# Fitting a minibinder to a surface loop of dihydrofolate reductase

A protein loop that mixes greasy side chains with exposed peptide groups poses an awkward chemical problem. Covering the nonpolar atoms releases water, but covering the polar ones costs hydrogen bonds unless the binder replaces them. The site here, on dihydrofolate reductase from Enterobacterales, centered on such a loop, rich in leucine and proline and bordered by helices.

Target sequence: MTKQAIFAVAENLAFGLGGGLPWDTLKDDLQFFKRLTEGTDLVMGASTYRTLPLLPTNNRQFIVVSNTEEPSLNVHVVSPEHFKAFLSKTSRNLTIIGGSSLLTVDILSKMDKIIMTTVYGSFDADVYLPTEVVSYVTGKASNATLFNNSDAKMAVYYG

Starting minibinder, 65 residues: MDEIIEKLKRMGPKEIFRVLARSNNSHMKNLYNIALRRGVVEERDGEVRIRSEEKARRFVAMALL

The two are predicted to dock like this:
């Protein structure tokens, strides 16, 4: 069973702005996202769920970590209190996508691999990832670059 | 849902947003509401209007990924 995280962060740690991303659309990022999440369910917080412009499907269902959201077709809900037990017991292939409340060292330490896109430059934001989260990811023993272009670098971190 | 997504992929953005707006499916309605809140589309006289073709194409590309 695969447990992975996939997310993007700018060099100045910018992560979110107004319920969306601080940067403009990153070309090719959607193609990699589709490929890398295939066969996994997406794990997200309530805020991400409410603002994510993506439909849940049979092959890529949503798991929302919330005390208040209601389950529906292709959407499951797990309370924050029970989430870590869920991670340890589940037979599902999972991709954690955020928000920032789920991207903690404790949760990331339970992943088989972390796919992080570093967006080059500094961006205005109202949500920033903590330095210790990014340092944890880049401190992994191994990494492999999936793409590196003028806008961003996507790499898999593991080990 | 997969069959619906494949049908939507064959449509233009304006037709896609009309389907989202009229759907009984809560996720499709929510997706339309997100598009409204982000200013991708607007409603005028009960009709959907695209405010930016580029933003609409990007929105749809993500939504139907």
């Amino acid at each position: 069973m695969t447990k992975q995280a996939i997310f993007a962060v700018a060099e100045n740690l910018a992560f979110g702005l107004g319920g969306g991303l601080p940067w403009d659309t990153l070309k090719d990022d959607l193609q990699f996202f589709k490929r890398l999440t295939e066969g996994t369910d997406l794990v997200m917080g309530a805020s991400t769920y409410r603002t994510l412009p993506l439909l849940p499907t049979n092959n890529r269902q949503f798991i929302v970590v919330s005390n208040t959201e209601e389950p529906s077709l292709n959407v499951h809900v797990v309370s924050p209190e029970h989430f870590k037990a869920f991670l340890s017991k589940t037979s599902r292939n999972l991709t954690i996508i955020g928000g920032s409340s789920l991207l903690t060292v404790d949760i990331l330490s339970k992943m088989d691999k972390i796919i992080m896109t570093t967006v080059y430059g500094s961006f205005d934001a109202d949500v920033y990832l903590p330095t210790e989260v990014v340092s944890y990811v880049t401190g992994k023993a191994s990494n492999a670059t999936l793409f590196n272009n003028s806008d961003a670098k996507m790499a898999v971190y593991y080990g | 849902m997969d069959e619906i997504i494949e049908k939507l992929k064959r449509m233009g953005p304006k037709e896609i947003f009309r389907v989202l707006a009229r759907s009984n499916n809560s996720h499709m309605k929510n997706l339309y509401n997100i598009a409204l809140r982000r200013g991708v589309v607007e409603e005028r006289d009960g009709e959907v209007r695209i405010r930016s073709e580029e933003k609409a194409r990007r929105f749809v590309a993500m939504a139907l990924l």

Nothing was measured experimentally; all structures and binding effects were computational predictions. A script chose the mutations, and each variant was built on the current lead, the best design up to that point, and compared with it. Mutated positions always belong to the binder.

## The central loop and its neighboring helices

The first variant changed methionine 28 to leucine in binder helix 3 and methionine 62 to phenylalanine in helix 4. Met28 had only grazed target Leu55, while Met62 lay against target Leu30, Pro53 and Leu54. Predicted binding after these mutations improved, and the variant became the current lead.

Leu28 settled against target Leu55, and Phe62 kept the methionine's partners while also reaching target Phe33 and Leu52. Fuller burial of nonpolar surface was the likely reason, though neither mutation could be credited alone.

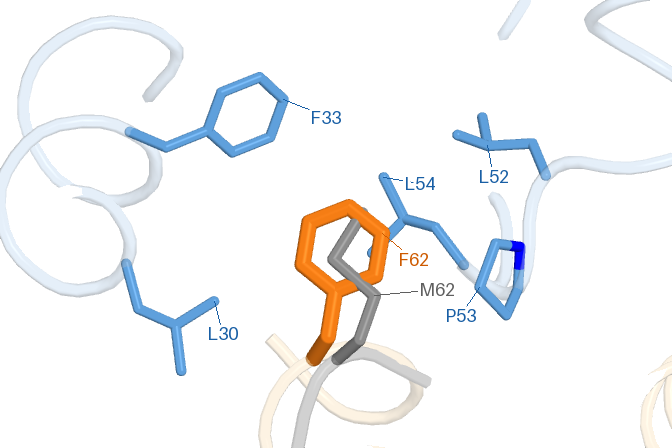
Methionine 62 to phenylalanine, with the old side chain gray, the new one orange, and target Leu30, Phe33, Leu52, Pro53 and Leu54 blue. Dashes in these pictures mark polar contacts in a single prediction; the text counts only contacts that most of the models share.

Next came arginine 38 to leucine and leucine 64 to tyrosine. Arg38, in helix 3, had hydrogen-bonded to the backbone of target Thr51 and leaned on Pro53; Leu64, in helix 4, hardly reached target Leu55. Against this target, the pair was predicted to be strongly unfavorable.

Tyr64 rested on target Leu55, but Leu38 found no lasting partner, and binder Phe62 lost target Phe33. A leucine side chain cannot donate a hydrogen bond, so losing the arginine's hold on the backbone plausibly contributed.

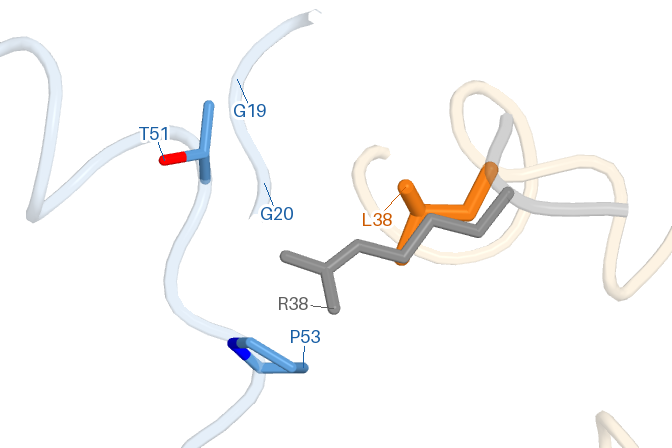
Arginine 38 to leucine, near target Gly19, Gly20, Thr51 and Pro53.

Aspartate 2 to proline, in helix 1, was paired with phenylalanine 62 to glycine. Asp2 had bonded to the backbone of target Asn58, and Phe62 had covered the nonpolar patch around target Leu30 and Pro53. The computed effect was very unfavorable for binding.

Pro2 made no stable contact, and Gly62 merely skimmed the patch. Glycine probably left a gap and destabilized its helix, although the proline may have added to the cost.

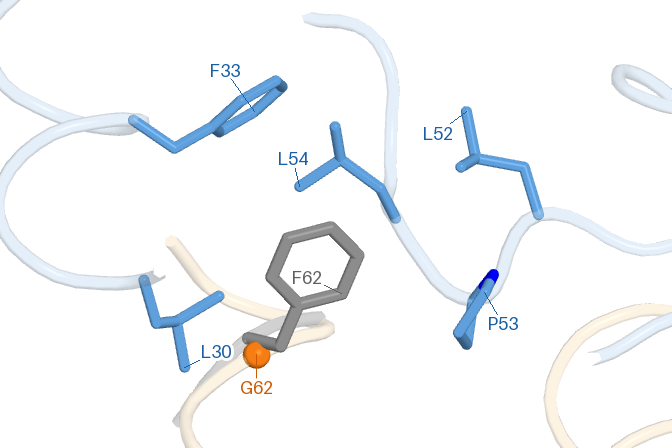
Phenylalanine 62 to glycine, facing target Leu30, Phe33, Leu52, Pro53 and Leu54.

Leucine 31 to isoleucine and alanine 63 to isoleucine both concerned target Pro53 and Leu55. Binder Leu31 had pressed on them from helix 3, while Ala63 bonded to them backbone to backbone from helix 4. This variant's modelled grip loosened sharply.

Ile31 kept the same partners. Ile63 touched target Leu55 but lost the backbone bond to it, and binder Phe62 slipped off target Phe33. Side chains that branch close to the backbone may have prevented a snug approach, and new hydrogen bonds to target Gly19 and Arg50 apparently did not compensate.

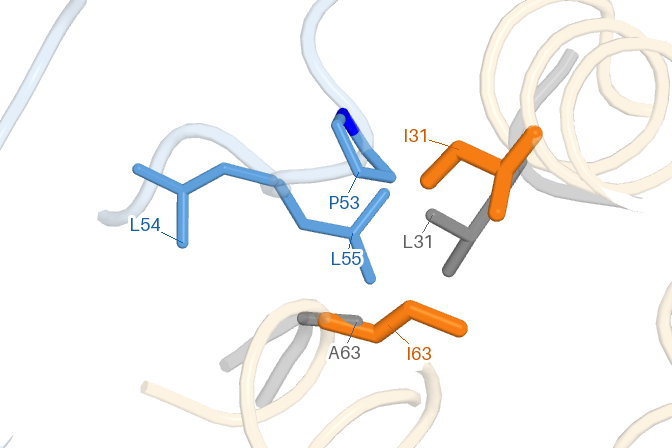
Leucine 31 to isoleucine and alanine 63 to isoleucine, beside target Pro53, Leu54 and Leu55.

Another variant combined lysine 9 to aspartate with isoleucine 34 to tyrosine. Lys9, in helix 1, had sat near the positive charge of target Lys34, and binder Ile34, in helix 3, had rested on target Thr51 and Pro53. Predicted affinity sank far below that of the current lead.

The binder could not be placed reliably, so there were no new contacts to interpret. Aspartate should in principle have eased the repulsion, while tyrosine might have crowded the loop, but both ideas remained conjecture.

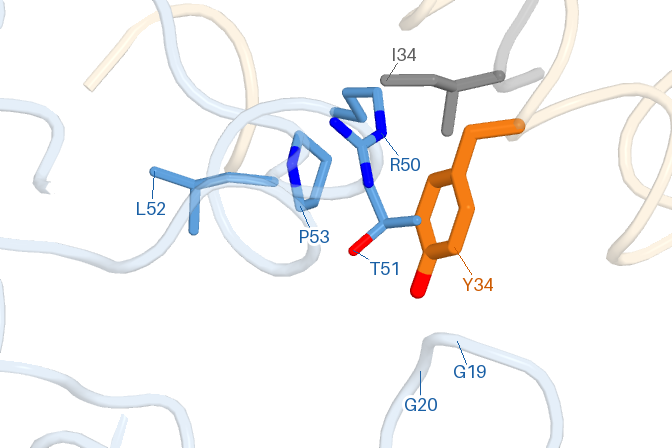
Isoleucine 34 to tyrosine, with target Gly19, Gly20 and Arg50 through Pro53.

Alanine 61 to glutamate was tried alone, at a helix 4 position that only brushed target Leu30. Predicted binding after the mutation was essentially unchanged, and the current lead stayed.

The longer side chain did lie against target Leu30. Any benefit may have been offset by the cost of bringing a carboxylate near nonpolar surface.

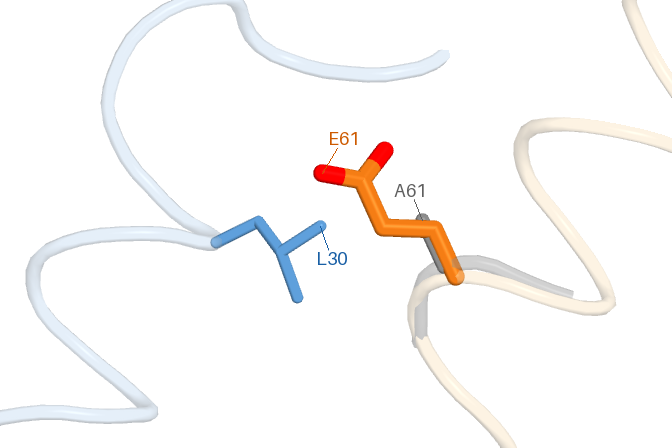
Alanine 61 to glutamate, next to target Leu30.

## Helix 3 and the rim of the site

Asparagine 30 to arginine altered a helix 3 residue that had made only glancing contact with target Arg50. For this target the mutation was predicted to be favorable, and it was carried forward into the current lead.

Arg30 hydrogen-bonded to the backbone of target Tyr49, Leu52 and Leu54 and lay against Tyr49. Elsewhere, binder His27 gained a bond to the backbone of target Leu73 and binder Asp2 another to target Asn58, while binder Leu65 lost its backbone bond to target Arg60. With no second mutation, the credit belonged to arginine, whose long chain and fan of hydrogen-bond donors probably reached carbonyls that asparagine could not.

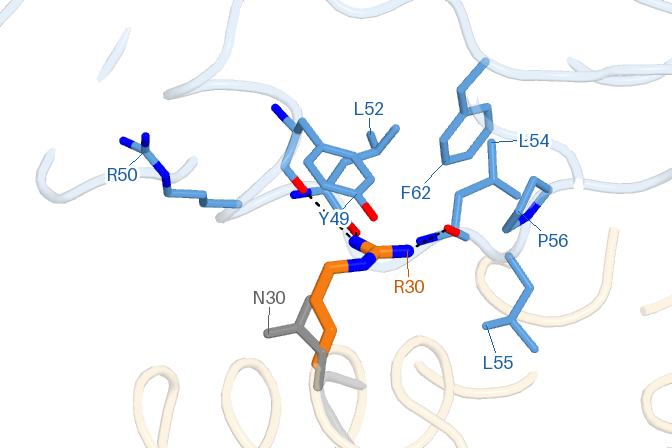
Asparagine 30 to arginine, among target residues including Tyr49, Arg50, Leu52 and Leu54.

Histidine 27 to phenylalanine came with arginine 58 to glutamine. His27, in helix 3, had touched target Pro56 and bonded to Ser72 and the Leu73 backbone; binder Arg58, in helix 4, had bonded to target Thr25. The predicted effect on binding was strongly unfavorable.

Gln58 preserved the bond to target Thr25. Phe27 met target Pro56 and Val75 but lost the histidine's hydrogen bonds, which made it the likelier cause.

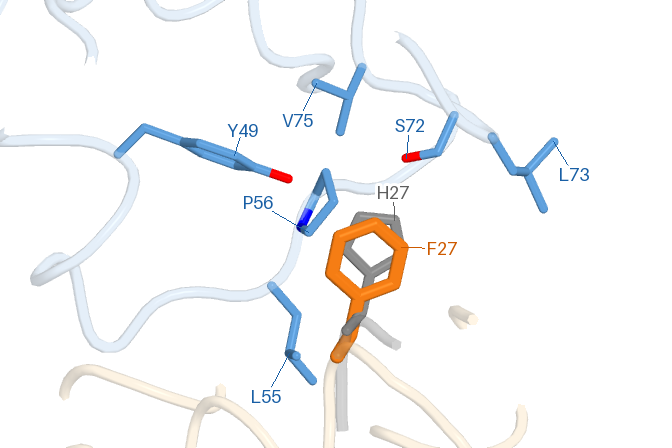
Histidine 27 to phenylalanine, near target Pro56, Ser72, Leu73 and Val75.

In helix 1, aspartate 2 to glutamine accompanied isoleucine 5 to valine. Asp2 had contacted target Thr57 and hydrogen-bonded to Asn58, and Ile5 had rested on target Leu55. The modelled grip neither tightened nor loosened appreciably, so neither mutation was kept.

Val5 still reached target Leu55, whereas Gln2 only grazed target Thr57. The aspartate's bonds seemed to be worth little, perhaps because water competes well at an interface's edge.

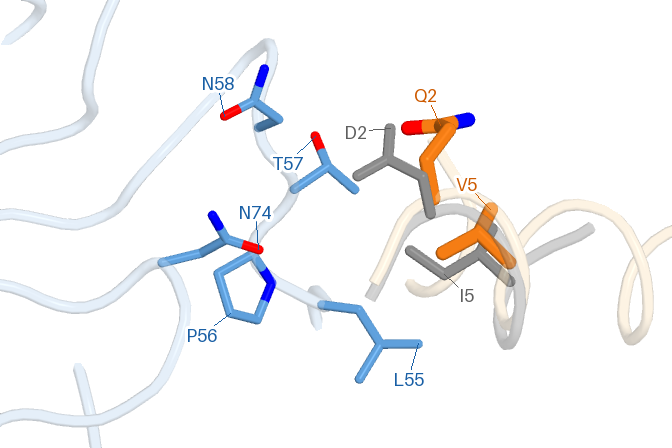
Aspartate 2 to glutamine and isoleucine 5 to valine, along target Leu55 through Asn58 and Asn74.

Arginine 58 to serine was then joined by leucine 65 to glutamine. Arg58 had bonded to target Thr25, and the C-terminal Leu65 had lain across target Leu30, Phe33 and Lys34. Expected affinity stayed about level with the current lead, which remained in place.

Ser58 almost lost touch with target Thr25. Gln65 bonded to target Arg60 and the Lys34 backbone and touched Leu54. Either the new polar contacts balanced the losses, or the old contacts had contributed little.

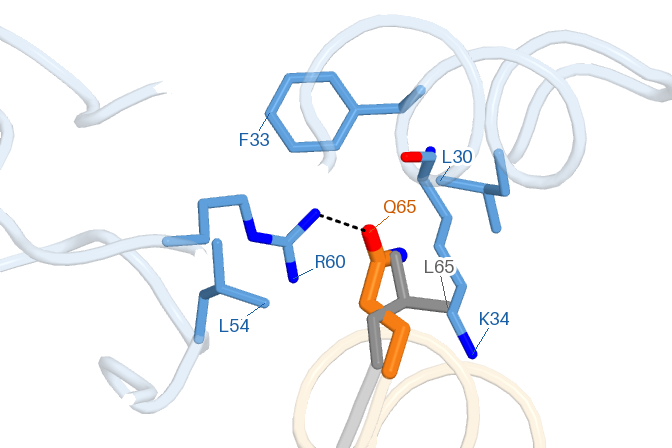
Leucine 65 to glutamine, with target Leu30, Phe33, Lys34, Leu54 and Arg60.

Histidine 27 to tyrosine was combined with arginine 30 to asparagine. His27 had bonded to target Ser72 and Leu73, and Arg30 to the backbone of target Tyr49, Leu52 and Leu54. Computed binding after these mutations was greatly reduced.

Tyr27 retained the histidine's hydrogen bonds and reached target Val75, but Asn30 gave up the whole backbone network. That loss probably explained part of the drop, given the earlier single mutation. Both large aromatics at binder position 27 had now appeared in poor variants, so their bulk may have mattered as well.

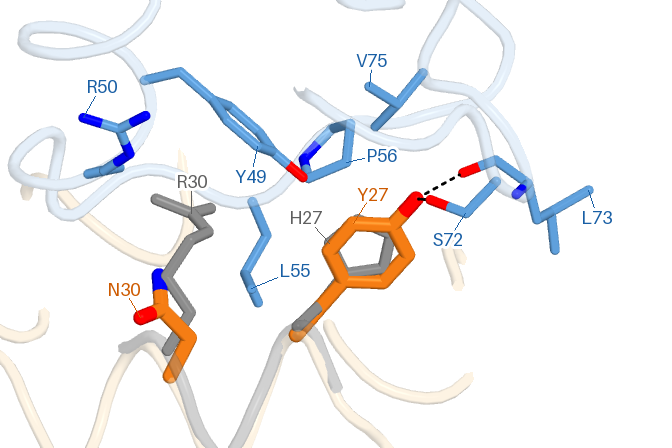
Histidine 27 to tyrosine and arginine 30 to asparagine, near target Tyr49, Arg50, Pro56, Ser72 and Leu73.

## The binder's chain ends

Aspartate 2 to asparagine and leucine 65 to tyrosine changed both ends of the binder. Asp2 had engaged target Thr57 and Asn58, while Leu65 had covered target Leu30, Phe33 and Lys34. The combination was predicted to suit the target much less well.

Asn2 lost the hydrogen bonds. Tyr65 left target Leu30, touched Leu54, and bonded to Lys34 and Arg60. These contacts did not readily explain the drop, especially since the aspartate's bonds had seemed dispensable earlier.

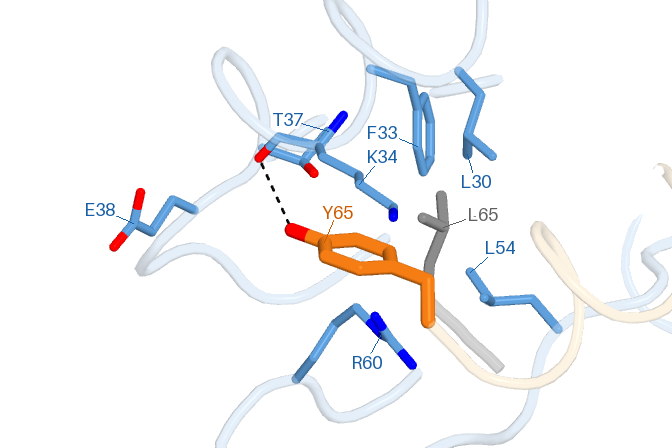
Leucine 65 to tyrosine, among target residues including Leu30, Phe33, Lys34, Leu54 and Arg60.

Alanine 63 to valine went with leucine 65 to aspartate. Ala63 had paired its backbone with target Pro53 and Leu55, and Leu65 had lain on the target helix bearing Phe33 and Lys34. The modelled effect was heavily unfavorable for binding.

Val63 touched the same residues but lost the backbone bonds, Asp65 kept only target Lys34, and distant binder Asp2 lost contacts too. As with isoleucine, branching at position 63 may have held the backbones apart, while aspartate offered little to a nonpolar surface.

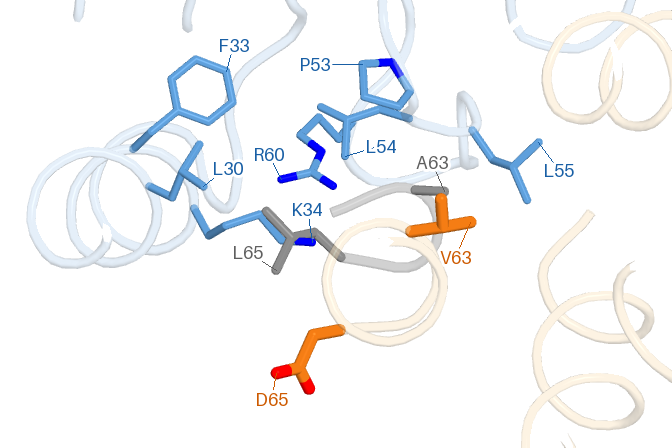
Leucine 65 to aspartate and alanine 63 to valine, beside target Phe33, Lys34, Pro53 and Leu55.

## Helices 3 and 4 around the loop

Arginine 37 to lysine was paired with phenylalanine 62 to isoleucine. Arg37, in helix 3, had bonded to the backbone of target Arg50; Phe62 had spanned target Leu30, Phe33 and Leu52 through Leu54. The predicted grip was neither tighter nor looser to any clear degree, and the pair was set aside.

Lys37 had no persistent contact, and Ile62 kept just target Leu30 and Pro53. This suggested that the Arg37 bond was expendable and that partial coverage of the patch could suffice.

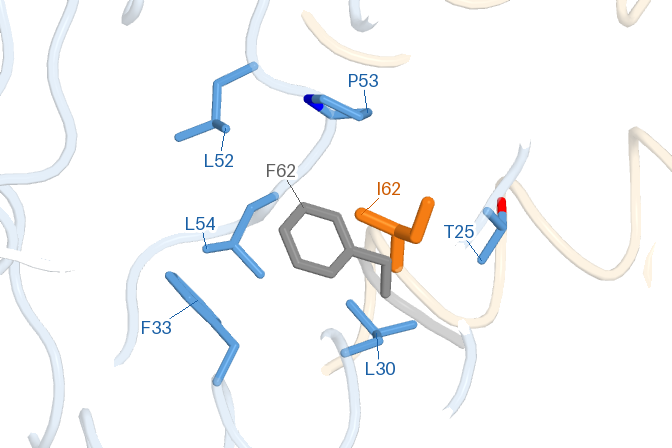
Phenylalanine 62 to isoleucine, facing target Leu30, Phe33, Leu52, Pro53 and Leu54.

Serine 26 to proline affected a residue early in helix 3 that had no regular partner on the target. Computed affinity stayed roughly level with the current lead, so serine was retained.

Pro26 also stayed clear of the target. Proline is often tolerated in a helix's first turn, where its missing amide hydrogen is not needed, and that may have applied here.

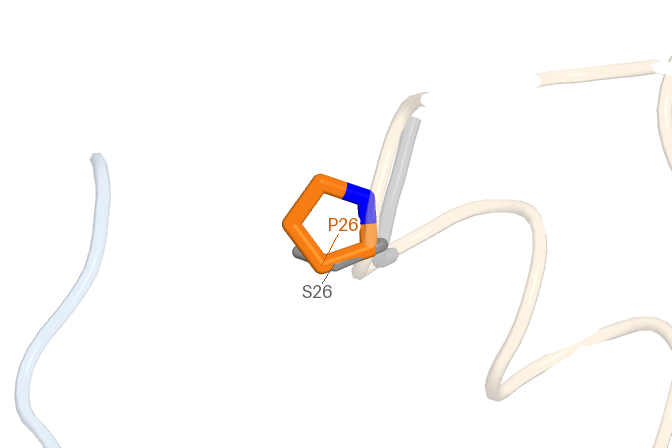
Serine 26 to proline, with no target residue near enough to show.

Phenylalanine 62 to asparagine and leucine 65 to valine changed neighbors that had shared target Leu30 and Phe33, with Phe62 also covering the loop around target Pro53. Predicted binding after the mutations was reduced, though less severely than in the earlier losses.

Asn62 touched only target Leu30. Val65 met target Leu30 and Lys34 and bonded through its backbone to Arg60. A short polar residue leaving target Pro53 less covered was a plausible cause, but valine's share was unknown.

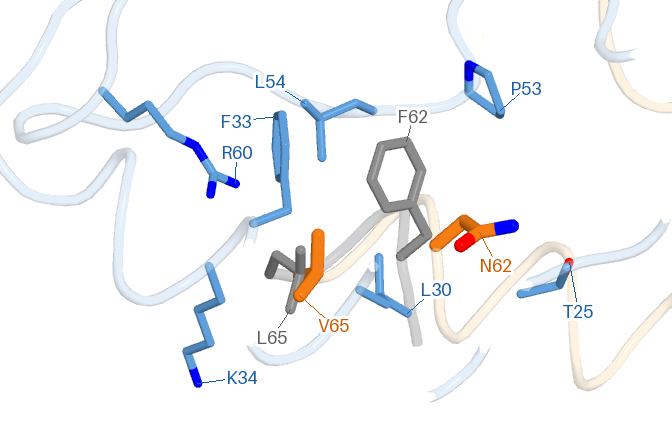
Leucine 65 to valine and phenylalanine 62 to asparagine, near target Leu30, Phe33, Lys34, Pro53 and Arg60.

Histidine 27 to asparagine came with arginine 58 to lysine. His27 had rested on target Pro56 and bonded to Ser72 and the Leu73 backbone, while Arg58 had bonded to target Thr25. For this target the pair was predicted to be favorable, and both mutations entered the current lead.

Asn27 kept target Pro56 and the Leu73 bond but not Ser72, and Lys58 scarcely reached target Thr25. Binder Met1 gained contact with target Asn74, while binder Phe62 lost target Phe33. A compact polar residue may have fitted position 27 better, but the contacts, mostly losses, did not account for the gain.

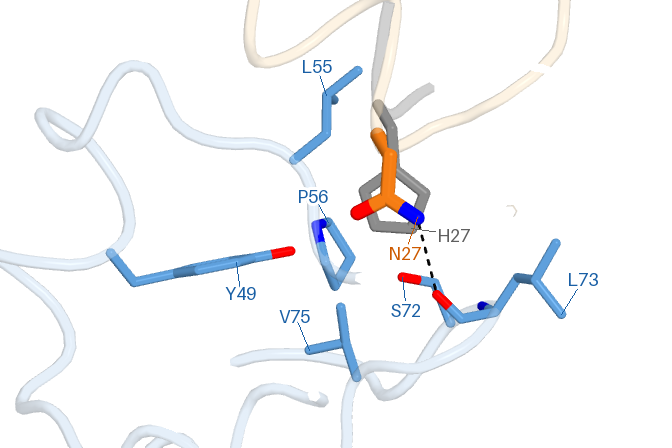
Histidine 27 to asparagine, beside target Pro56, Ser72, Leu73 and Val75.

## Helix 1 and the loop's nonpolar faces

Isoleucine 5 to valine returned, this time with leucine 8 to lysine. Ile5 had lain against target Leu55, which Leu8 only brushed. The computed effect on binding was strongly unfavorable.

Neither new residue held contact with the target, and binder Met1 came away from target Leu73 and Asn74. Since valine had been tolerated before, lysine was the likelier culprit, perhaps displacing helix 1 by putting a charge in nonpolar surroundings.

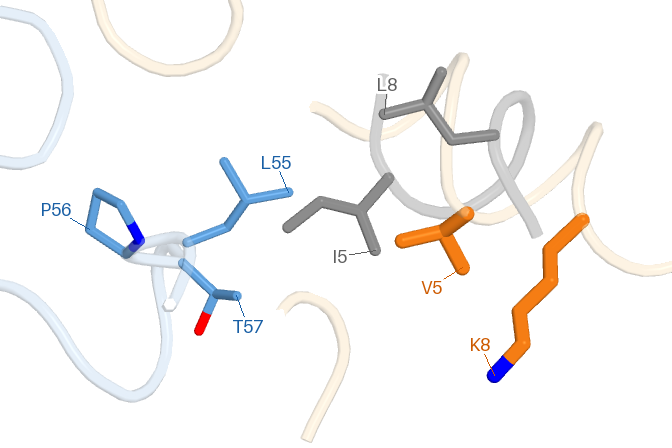
Isoleucine 5 to valine and leucine 8 to lysine, near target Leu55, Pro56 and Thr57.

Isoleucine 5 to valine was also combined with phenylalanine 62 to arginine. Ile5 had touched target Leu55, and Phe62 had covered target Leu30 and Leu52 through Leu54. The modelled grip hardly changed, and the current lead was kept.

Val5 stayed on target Leu55, reinforcing the suspicion about lysine at binder position 8. Arg62 retained only target Pro53, presumably through its hydrocarbon stem, while binder Leu65 picked up target Leu30 and may have made up some of the difference.

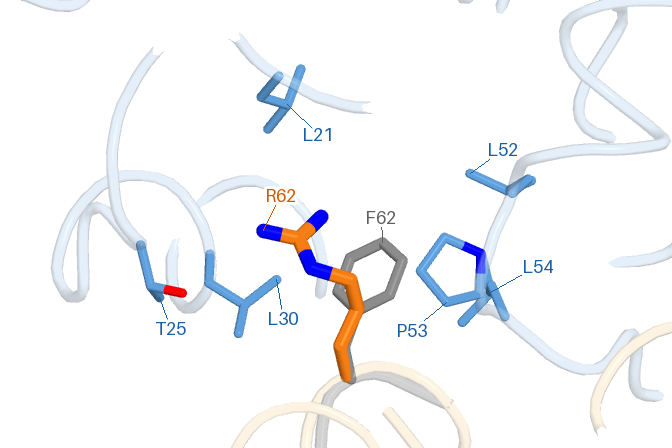
Phenylalanine 62 to arginine, with target Leu21, Thr25, Leu30 and Leu52 through Leu54.

## The whole interface

The best design overall carried methionine 28 to leucine, methionine 62 to phenylalanine, asparagine 30 to arginine, histidine 27 to asparagine and arginine 58 to lysine. Its predicted binding was far better than that of the start, and its interface was modelled with confidence.

Final sequence: MDEIIEKLKRMGPKEIFRVLARSNNSNLKRLYNIALRRGVVEERDGEVRIRSEEKARKFVAFALL

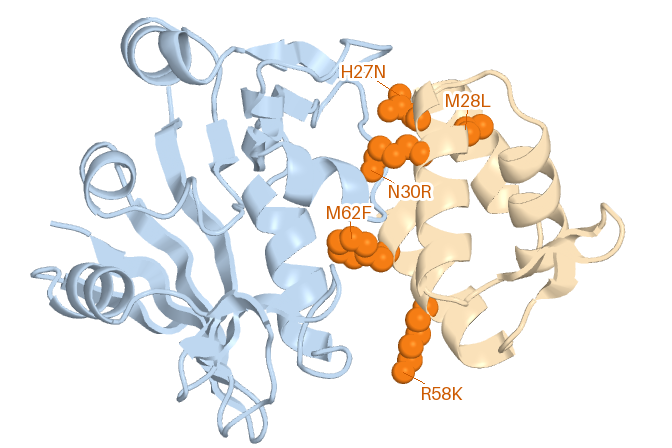
The final complex, with the target pale blue, the binder pale orange, and side chains that differ from the start as orange spheres.

The predictions favored a binder that satisfied the target loop's backbone while covering its nonpolar side chains. Arginine at binder position 30, bonding to target Tyr49, Leu52 and Leu54, had the clearest support. Evidence from paired mutations also favored keeping binder Arg38 on the backbone of target Thr51, and a small alanine at binder position 63, where the two backbones met.

Around target Pro53 and Leu55, the preferred design placed nonpolar residues at binder positions 5, 28, 31, 34, 59 and 62. Position 62 seemed to need enough hydrocarbon to reach target Pro53, which phenylalanine, isoleucine and even arginine supplied. A compact polar residue was favored at binder position 27, while positions 2, 26, 37, 58 and 61 tolerated at least some change, and position 65 accepted leucine or glutamine.

The binder substitutions to avoid, all inferred from paired mutations, were valine or isoleucine at 63, glycine or asparagine at 62, large aromatics at 27, leucine at 38 and lysine at 8. With less certainty, the predictions also argued against tyrosine at 34 and tyrosine or aspartate at 65.